The starting design is a 75-residue helical minibinder, modeled against a protein N-acetyltransferase of the RimJ/RimL family from Jannaschia helgolandensis. Enzymes of this family transfer acetyl groups to the N-termini of proteins.

Target sequence: MTLSGPVVSLRSITPGDAAFVHGLRSDPVLARHLHPVTGGIEGQVRWLKKAEIRGYYVIAGPTGDCGLLRLSNLCDAGFTWGSWLLHPAMKPRRAALESALMVYRIGFDLLGLPKATFDVRRANTAALAFHDRFGATRIGATETDILYRLTASDWNRAAPGLLAAQERIAV

Starting binder sequence: MKKFFFIFFFFNPKLRKIFEELYKKYPGDLRAFLDALISALLDNARELESEAKTPSQKRFLREFRRAFLEYMREN

This is the structural model for those sequences.
Amino acid sequence: MTLSGPVVSLRSITPGDAAFVHGLRSDPVLARHLHPVTGGIEGQVRWLKKAEIRGYYVIAGPTGDCGLLRLSNLCDAGFTWGSWLLHPAMKPRRAALESALMVYRIGFDLLGLPKATFDVRRANTAALAFHDRFGATRIGATETDILYRLTASDWNRAAPGLLAAQERIAV
Amino acid sequence: MKKFFFIFFFFNPKLRKIFEELYKKYPGDLRAFLDALISALLDNARELESEAKTPSQKRFLREFRRAFLEYMREN
Repeated sequence: MTLSGPVVSLRSITPGDAAFVHGLRSDPVLARHLHPVTGGIEGQVRWLKKAEIRGYYVIAGPTGDCGLLRLSNLCDAGFTWGSWLLHPAMKPRRAALESALMVYRIGFDLLGLPKATFDVRRANTAALAFHDRFGATRIGATETDILYRLTASDWNRAAPGLLAAQERIAV
Repeated sequence: MKKFFFIFFFFNPKLRKIFEELYKKYPGDLRAFLDALISALLDNARELESEAKTPSQKRFLREFRRAFLEYMREN
């Protein structure tokens, strides 16, 4: 059983996912906004054994696994998410929206946390546009990143319409 | 895993049956169990998204949050 939207689902990463993770993260076009990977598939297996406990998810679509995300820094003050990759050839059109909605349902609706914070590379214009349209607030910047926040209040305002539209389309 | 069981056992008996079914389905696989449990909780929370939440539902969510945050931090 998995966390599911109408089109994609999330499942916790296991060491068995190492080849998929390595393939996505070592693709120079897909992963150009992430840290370079080292250590090959064996290095990914070792890392995933540790990280399997700590909030990494595969995004699974109707034709196969199509992406990754990480949920992190969970505490009373909030949570972070990112390391978000979607394979353009494998992802269904709604993969970004549905995976983001599932992340926020976990952090806000289930865990009751007050905010999400995350950074996005300045060069990742598609992700910037997505988060701006979703209603996240730009709260800062570095030379390489834009810093975002989505509060529980922001989520509570936006979520009913987005979740209802998602469910109507799926039915 | 035992910690999550006690939360369901004492605070939300209506969800206890779901917990027990998932526990049997995912023996020894805490991550798969938690994925399925989170999914079940979100489905019920969404369907019960009403203005009148009971005190026992609030206690349950608080205790689940505490246990889940602790699990994510320590493991």

In the starting model, the binder lays its third and fourth helices against the target. On helix 3, Ile38, Leu41 and Leu42 pack around the target's Leu3, Arg105, Ile106 and Leu110, while Asp35 hydrogen-bonds to Ser12. On helix 4, Phe64, Phe68, Leu69 and Met72 cover a stretch that includes the target's Arg54, Leu74, Leu110 and Leu111, and Arg65 forms a salt bridge with Asp76. Every structure and binding outcome here is a prediction computed from models of the two proteins together; nothing was measured. Each candidate below was built on the best design so far, called the template.

The first candidate carried one mutation, leucine 42 to tyrosine. Leu42, in helix 3, packed on the target's Arg105 and Leu110, and its backbone hydrogen-bonded to Arg105. The binder with tyrosine 42 was predicted to be a much stronger hit than the template. Tyr42 kept the backbone bond and packed on Leu3, Met102, Arg105 and Ile106. The whole pose shifted too: Asp35 gave up Ser12 and, like Ile38, packed on Met1, while Ala45 reached Asp109. A likely reason is that the larger aromatic side chain covers more of the target's surface. This candidate became the template.

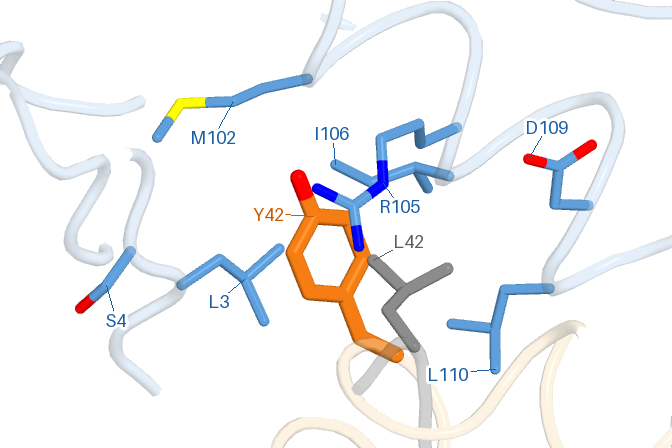
Leucine 42 to tyrosine, with the old side chain in gray, the new one in orange and target residues including Leu3, Met102, Arg105 and Ile106 in blue. Here and below, any dashes link polar atoms that lie close in one sampled model; the text follows the consensus of the predictions, so the two can differ.

Next came two mutations on helix 4, arginine 65 to leucine and phenylalanine 68 to methionine. In the shifted pose, the Arg65 side chain hydrogen-bonded to the backbone of the target's Asp109 and Leu110 and packed on Leu111 and Gly112. Phe68 only grazed Leu110 and Leu111. Here's what the pair was predicted to do to this binder: it lowered affinity severely, and the model no longer placed the binder with any confidence. Leucine cannot make arginine's side-chain hydrogen bonds, which may be part of the cause, though the two changes weren't separated. The template stayed as it was.

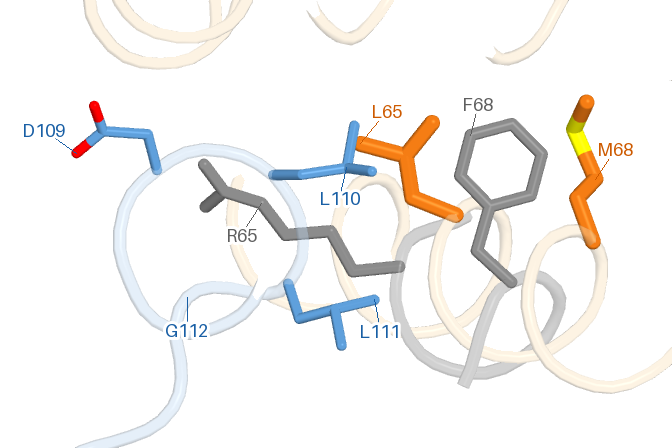
Arginine 65 to leucine and phenylalanine 68 to methionine, near the target's Asp109, Leu110, Leu111 and Gly112.

Another candidate paired isoleucine 38 to threonine with methionine 72 to glutamate. Ile38, on helix 3, packed on the target's Met1; Met72, near the end of helix 4, packed on Ile106 and Leu111. After these mutations, the binder was predicted to bind far more loosely, again without a dependable pose. Both changes put more polar side chains against greasy neighbors, and glutamate adds a charge, so a poorer match seems likely. Which mutation mattered more can't be told. The template was kept.

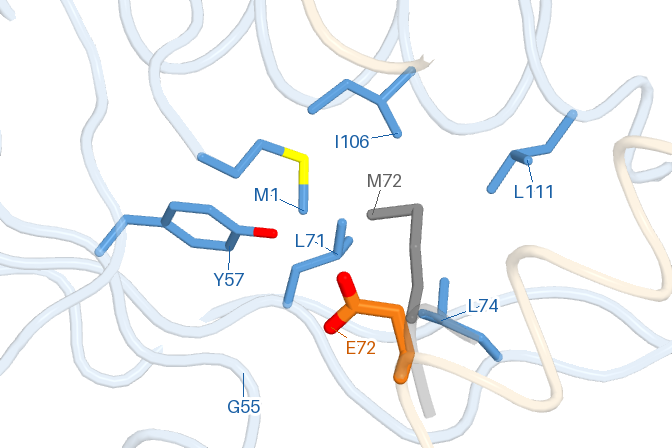
Methionine 72 to glutamate, near target residues including Met1, Ile106 and Leu111.

The following candidate changed only the binder's last residue, asparagine 75 to tyrosine. Asn75 sits in the loose tail after helix 4 and made only slight contact with the target's Arg54. The predicted binding call was strongly weakened relative to the template. Tyr75 made the same slight contact with Arg54, so the contacts don't explain the size of the drop. The template was unchanged.

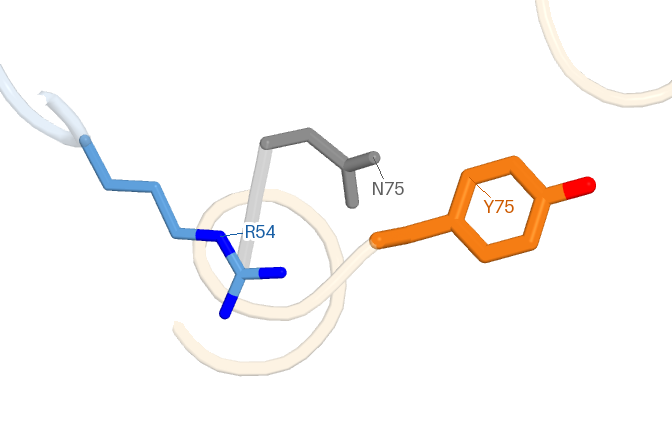
Asparagine 75 to tyrosine beside the target's Arg54, with the old binder laid onto the new pose.

Three mutations then came together: leucine 37 to phenylalanine, phenylalanine 68 to leucine and leucine 69 to methionine. Leu37, on helix 3, had no steady contact with the target. Phe68 still just grazed Leu110 and Leu111, while Leu69 packed on Leu74, Cys75 and Leu113. The combined candidate was predicted to be a stronger hit than the template. Leu68 now packed firmly on Leu110 and Leu111, Met69 held the same three neighbors as before, and Phe37 still touched nothing on the target. The smaller leucine may simply fit better at 68, but the gain belongs to the trio. All three mutations were carried forward.

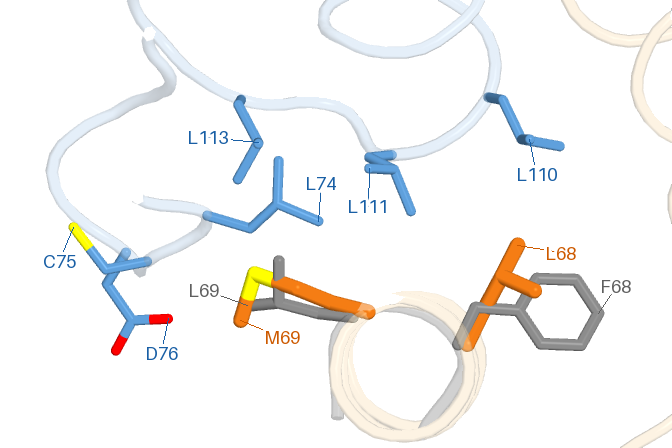
Phenylalanine 68 to leucine and leucine 69 to methionine, near the target's Leu74, Cys75, Leu110, Leu111 and Leu113.

Phenylalanine 11 to leucine was tested alone. Phe11 lies in helix 1, with no steady contact with the target. Here's what the mutation was predicted to do to this binder: it left affinity about the same. Leu11 made no steady contact either, and although a backbone hydrogen bond from the binder's Glu74 to the target's Arg54 disappeared, the prediction barely registered it. A swap between two greasy residues away from the interface could well be neutral. The template kept Phe11.

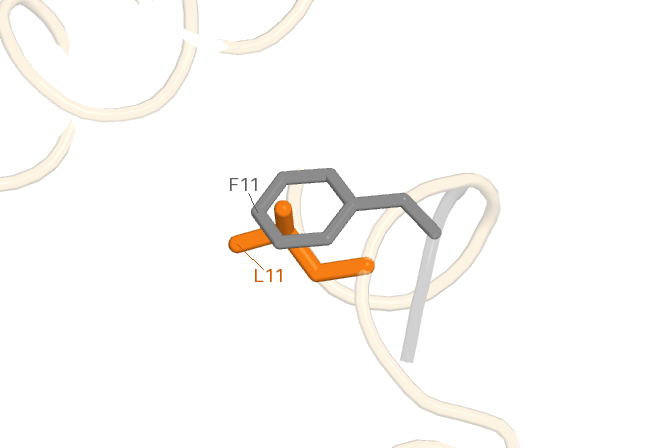
Phenylalanine 11 to leucine, with no target residue close enough to be drawn.

The next candidate combined tyrosine 42 to phenylalanine with leucine 48 to isoleucine, both on helix 3. Tyr42 packed on Leu3, Met102, Arg105 and Ile106 and kept its backbone bond to Arg105; Leu48 lightly touched Asp109. After these mutations, the binder was predicted to bind tighter. Phe42 kept all four packing partners and added Leu110, though its backbone bond was gone. Ile48 lost its light touch, the Ser39 side chain lost a hydrogen bond to the backbone of Thr2, and Glu74 gained a salt bridge with Arg54. Phenylalanine lacks tyrosine's polar hydroxyl, which may suit this mostly greasy patch, although Ile48 came along with it. This candidate became the template.

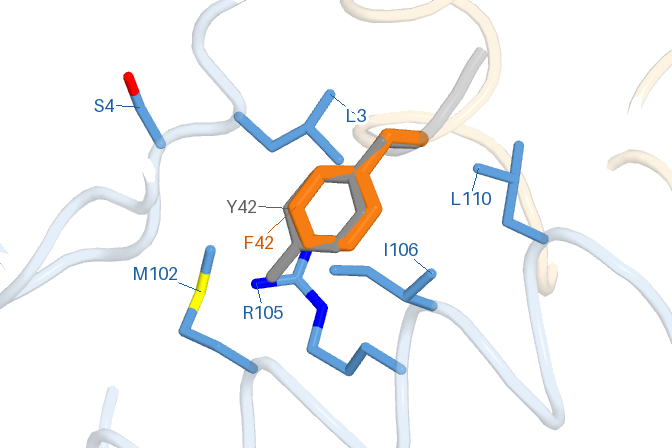
Tyrosine 42 to phenylalanine, near target residues including Leu3, Met102, Arg105, Ile106 and Leu110.

Position 42 was then reversed, phenylalanine to tyrosine, together with glutamate 49 to aspartate. Phe42 had the five packing partners just described, and Glu49, also on helix 3, had no steady contact with the target. The predicted binding call was weakened relative to the template. Tyr42 recovered its backbone bond to Arg105, and Ser39 its bond to Thr2, but position 42 no longer packed on Leu110. The regained hydrogen bonds apparently didn't make up for the lost packing. Asp49 still touched nothing on the target, though its share can't be ruled out. The template kept Phe42 and Glu49.

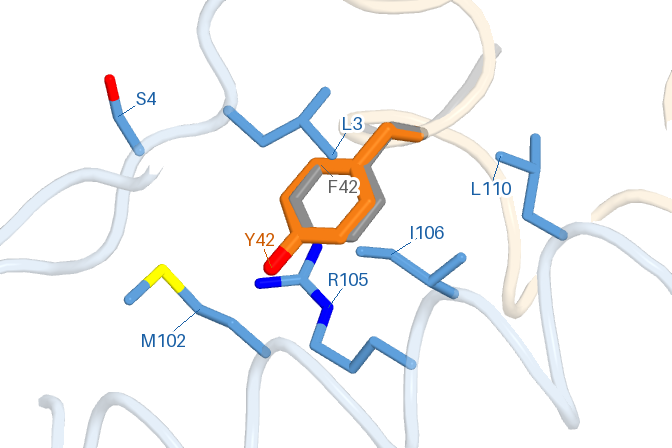
Phenylalanine 42 to tyrosine, near target residues including Arg105, Ile106 and Leu110.

Two helix 4 arginines changed in the next candidate: arginine 65 to tyrosine and arginine 73 to alanine. Arg65 still hydrogen-bonded to the backbone of Asp109 and Leu110 and packed on Leu111 and Gly112, while Arg73 packed on Leu74. The pair was predicted to make a much weaker hit than the template, with no reliable placement. Tyrosine has neither arginine's charge nor as many hydrogen-bonding groups, and alanine is too small to replace much packing. The effects weren't separated, and the template stayed.

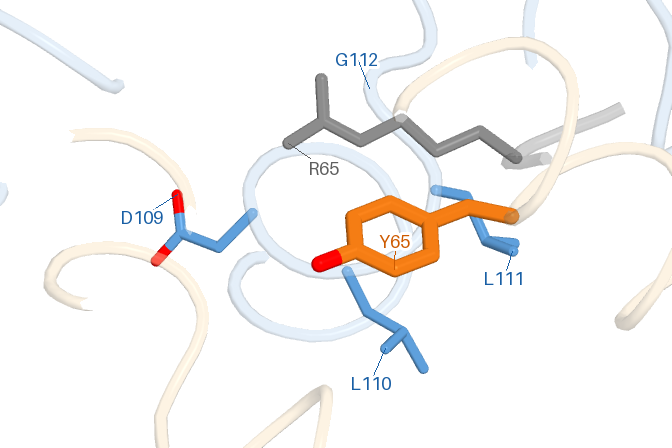
Arginine 65 to tyrosine, laid onto the earlier design's pose near the target's Asp109, Leu110, Leu111 and Gly112.

Phenylalanine 42 to lysine and arginine 65 to glutamate followed. Phe42 filled the greasy patch from Leu3 to Leu110, and Arg65 held the Asp109 and Leu110 backbone. Here's what the two were predicted to do to this binder: they lowered affinity drastically, and no trustworthy pose emerged. Lysine puts a charge among greasy residues and next to the target's positively charged Arg105, while glutamate reverses the charge at 65 close to Asp109. Either could hurt. Neither was carried forward.

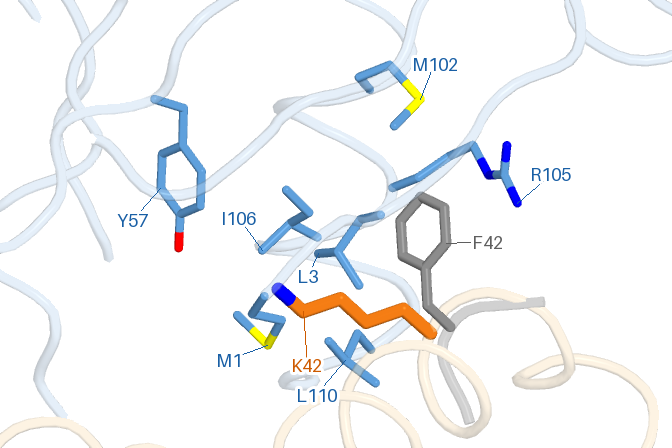
Phenylalanine 42 to lysine, laid onto the earlier design's pose near target residues including Leu3, Met102, Arg105 and Ile106.

Another pair brought in two tryptophans, phenylalanine 42 to tryptophan and arginine 73 to tryptophan. Phe42 had its five packing partners, and Arg73 packed on Leu74. After these mutations, the binder was predicted to bind more loosely. Trp42 gained a side-chain hydrogen bond to the backbone of Ser4 but no longer packed on Leu110, while Trp73 moved to Arg54 and Gly55. Tryptophan may be too large for the site at 42, though Trp73 could share the blame. The template kept Phe42 and Arg73.

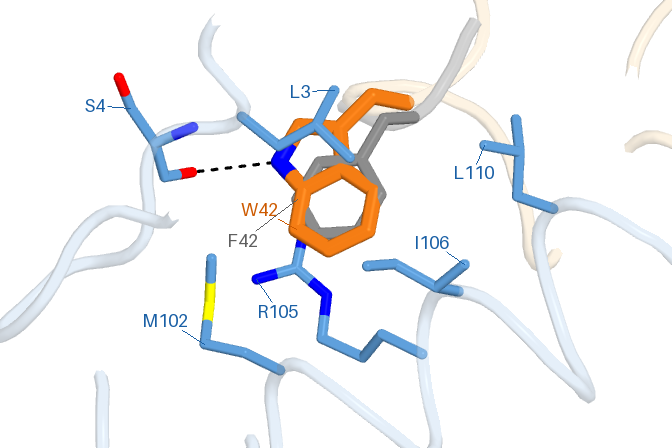
Phenylalanine 42 to tryptophan, near target residues including Ser4, Met102, Arg105 and Leu110.

Alanine 45 to leucine was paired with leucine 68 to asparagine. Ala45, on helix 3, packed on Asp109, and Leu68, on helix 4, packed on Leu110 and Leu111. The predicted binding call was heavily weakened relative to the template, and the pose was no longer dependable. Asparagine is a polar replacement for a greasy contact, and leucine brings extra bulk beside a charged residue. The two can't be untangled. The template was unchanged.

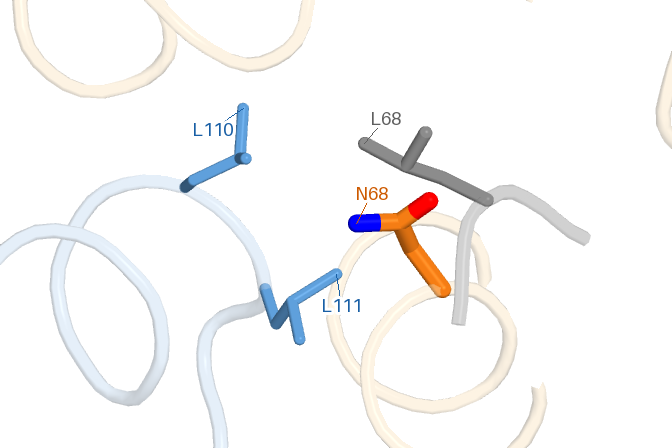
Leucine 68 to asparagine, laid onto the earlier design's pose near the target's Leu110 and Leu111.

Leucine 41 to phenylalanine was made alone. Leu41, on helix 3, made only a faint contact with Leu110. The candidate was predicted to be a far weaker hit than the template, without a confident pose. So slight a contact doesn't account for so large a drop; the added bulk of the ring may not be tolerated there. The template kept Leu41.

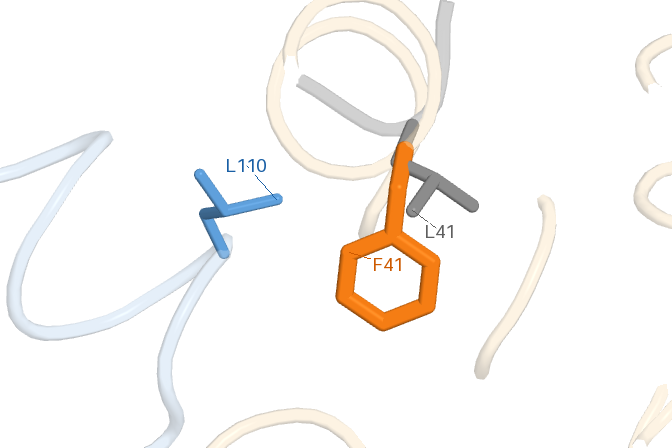
Leucine 41 to phenylalanine, laid onto the earlier design's pose near the target's Leu110.

The next pair was aspartate 35 to leucine and isoleucine 38 to valine, both at positions that packed on the target's Met1. Here's what they were predicted to do to this binder: they lowered affinity, though the pose held. Leu35 still packed on Met1, while Val38 made only light contact with Met1, Leu3 and Leu110. Valine's smaller side chain may fill the space less well, but the change at 35 came with it. The template stayed.

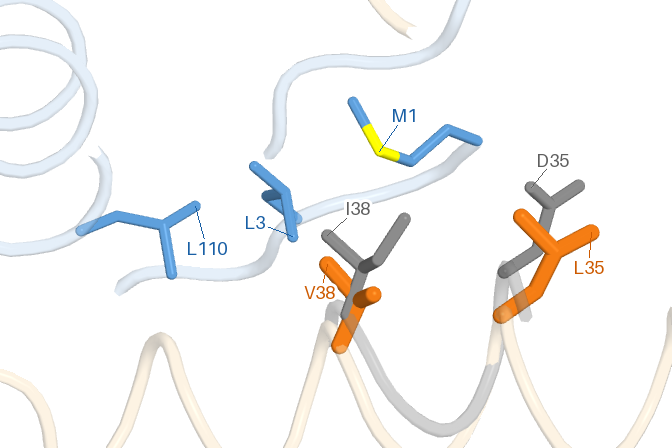
Aspartate 35 to leucine and isoleucine 38 to valine, near the target's Met1, Leu3 and Leu110.

Three mutations came next: arginine 46 to glutamine, methionine 72 to glutamate and glutamate 74 to tyrosine. Arg46, on helix 3, formed a salt bridge with Asp109. Met72 packed on Met1 and Leu111, and Glu74 formed a salt bridge with Arg54. After these mutations, the binder was predicted to bind far more loosely, with no confident placement. Neither glutamine nor tyrosine carries the charge needed for those salt bridges, and glutamate again puts a charge in a greasy spot. The share of each is unknown. The template remained unchanged.

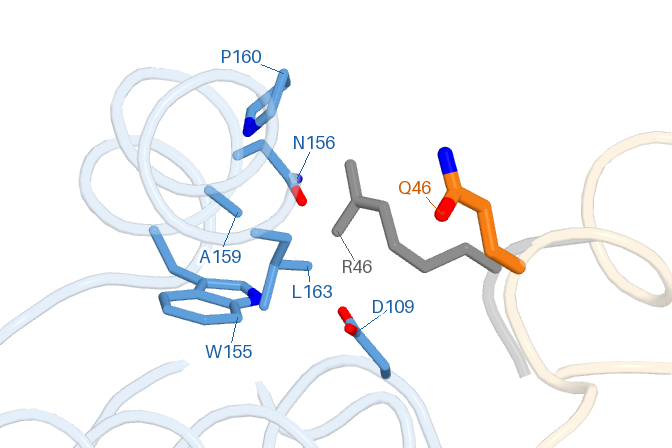
Arginine 46 to glutamine, laid onto the earlier design's pose near target residues including Asp109 and Trp155.

The best design overall is therefore the one that introduced Phe42 and Ile48, on top of the earlier Phe37, Leu68 and Met69. It is predicted to bind far better than the starting design.

Final binder sequence: MKKFFFIFFFFNPKLRKIFEELYKKYPGDLRAFLDAFISALFDNAREIESEAKTPSQKRFLREFRRALMEYMREN

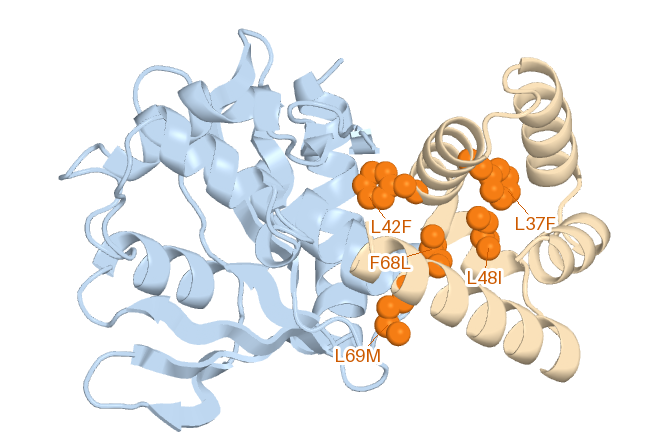
The whole final complex, with the target in pale blue, the binder in pale orange and the side chains that differ from the start as orange spheres.

What does this target want from a binder? The predictions favor a greasy core framed by well-placed charges. Position 42 is its center, facing the target's Leu3, Met102, Arg105, Ile106 and Leu110. Tyrosine alone was predicted to improve greatly on leucine there, and phenylalanine looks better still, though it was always tested with a companion change. Tryptophan and lysine came out behind, also in company.

Around that center, the predictions favor leucine at 68, isoleucine at 38 and methionine at 72, with polar or charged replacements best avoided. Leucine 41 is the firmer case, since phenylalanine there was predicted to do great harm by itself. A small residue at 45 looks prudent, on thinner evidence.

Arginine 65 looks valuable for its side-chain hydrogen bonds to the target's backbone: leucine, tyrosine and glutamate all appeared in candidates that fell far behind, though never alone. Charge pairing also seems worth keeping, with Arg46 facing Asp109, Glu74 facing Arg54, and Arg66, never varied, facing Asp76. Finally, contacts aren't the whole story. Changing Asn75 at the tail was predicted to be costly for no visible reason, while Phe11, away from the interface, could become leucine with little predicted effect.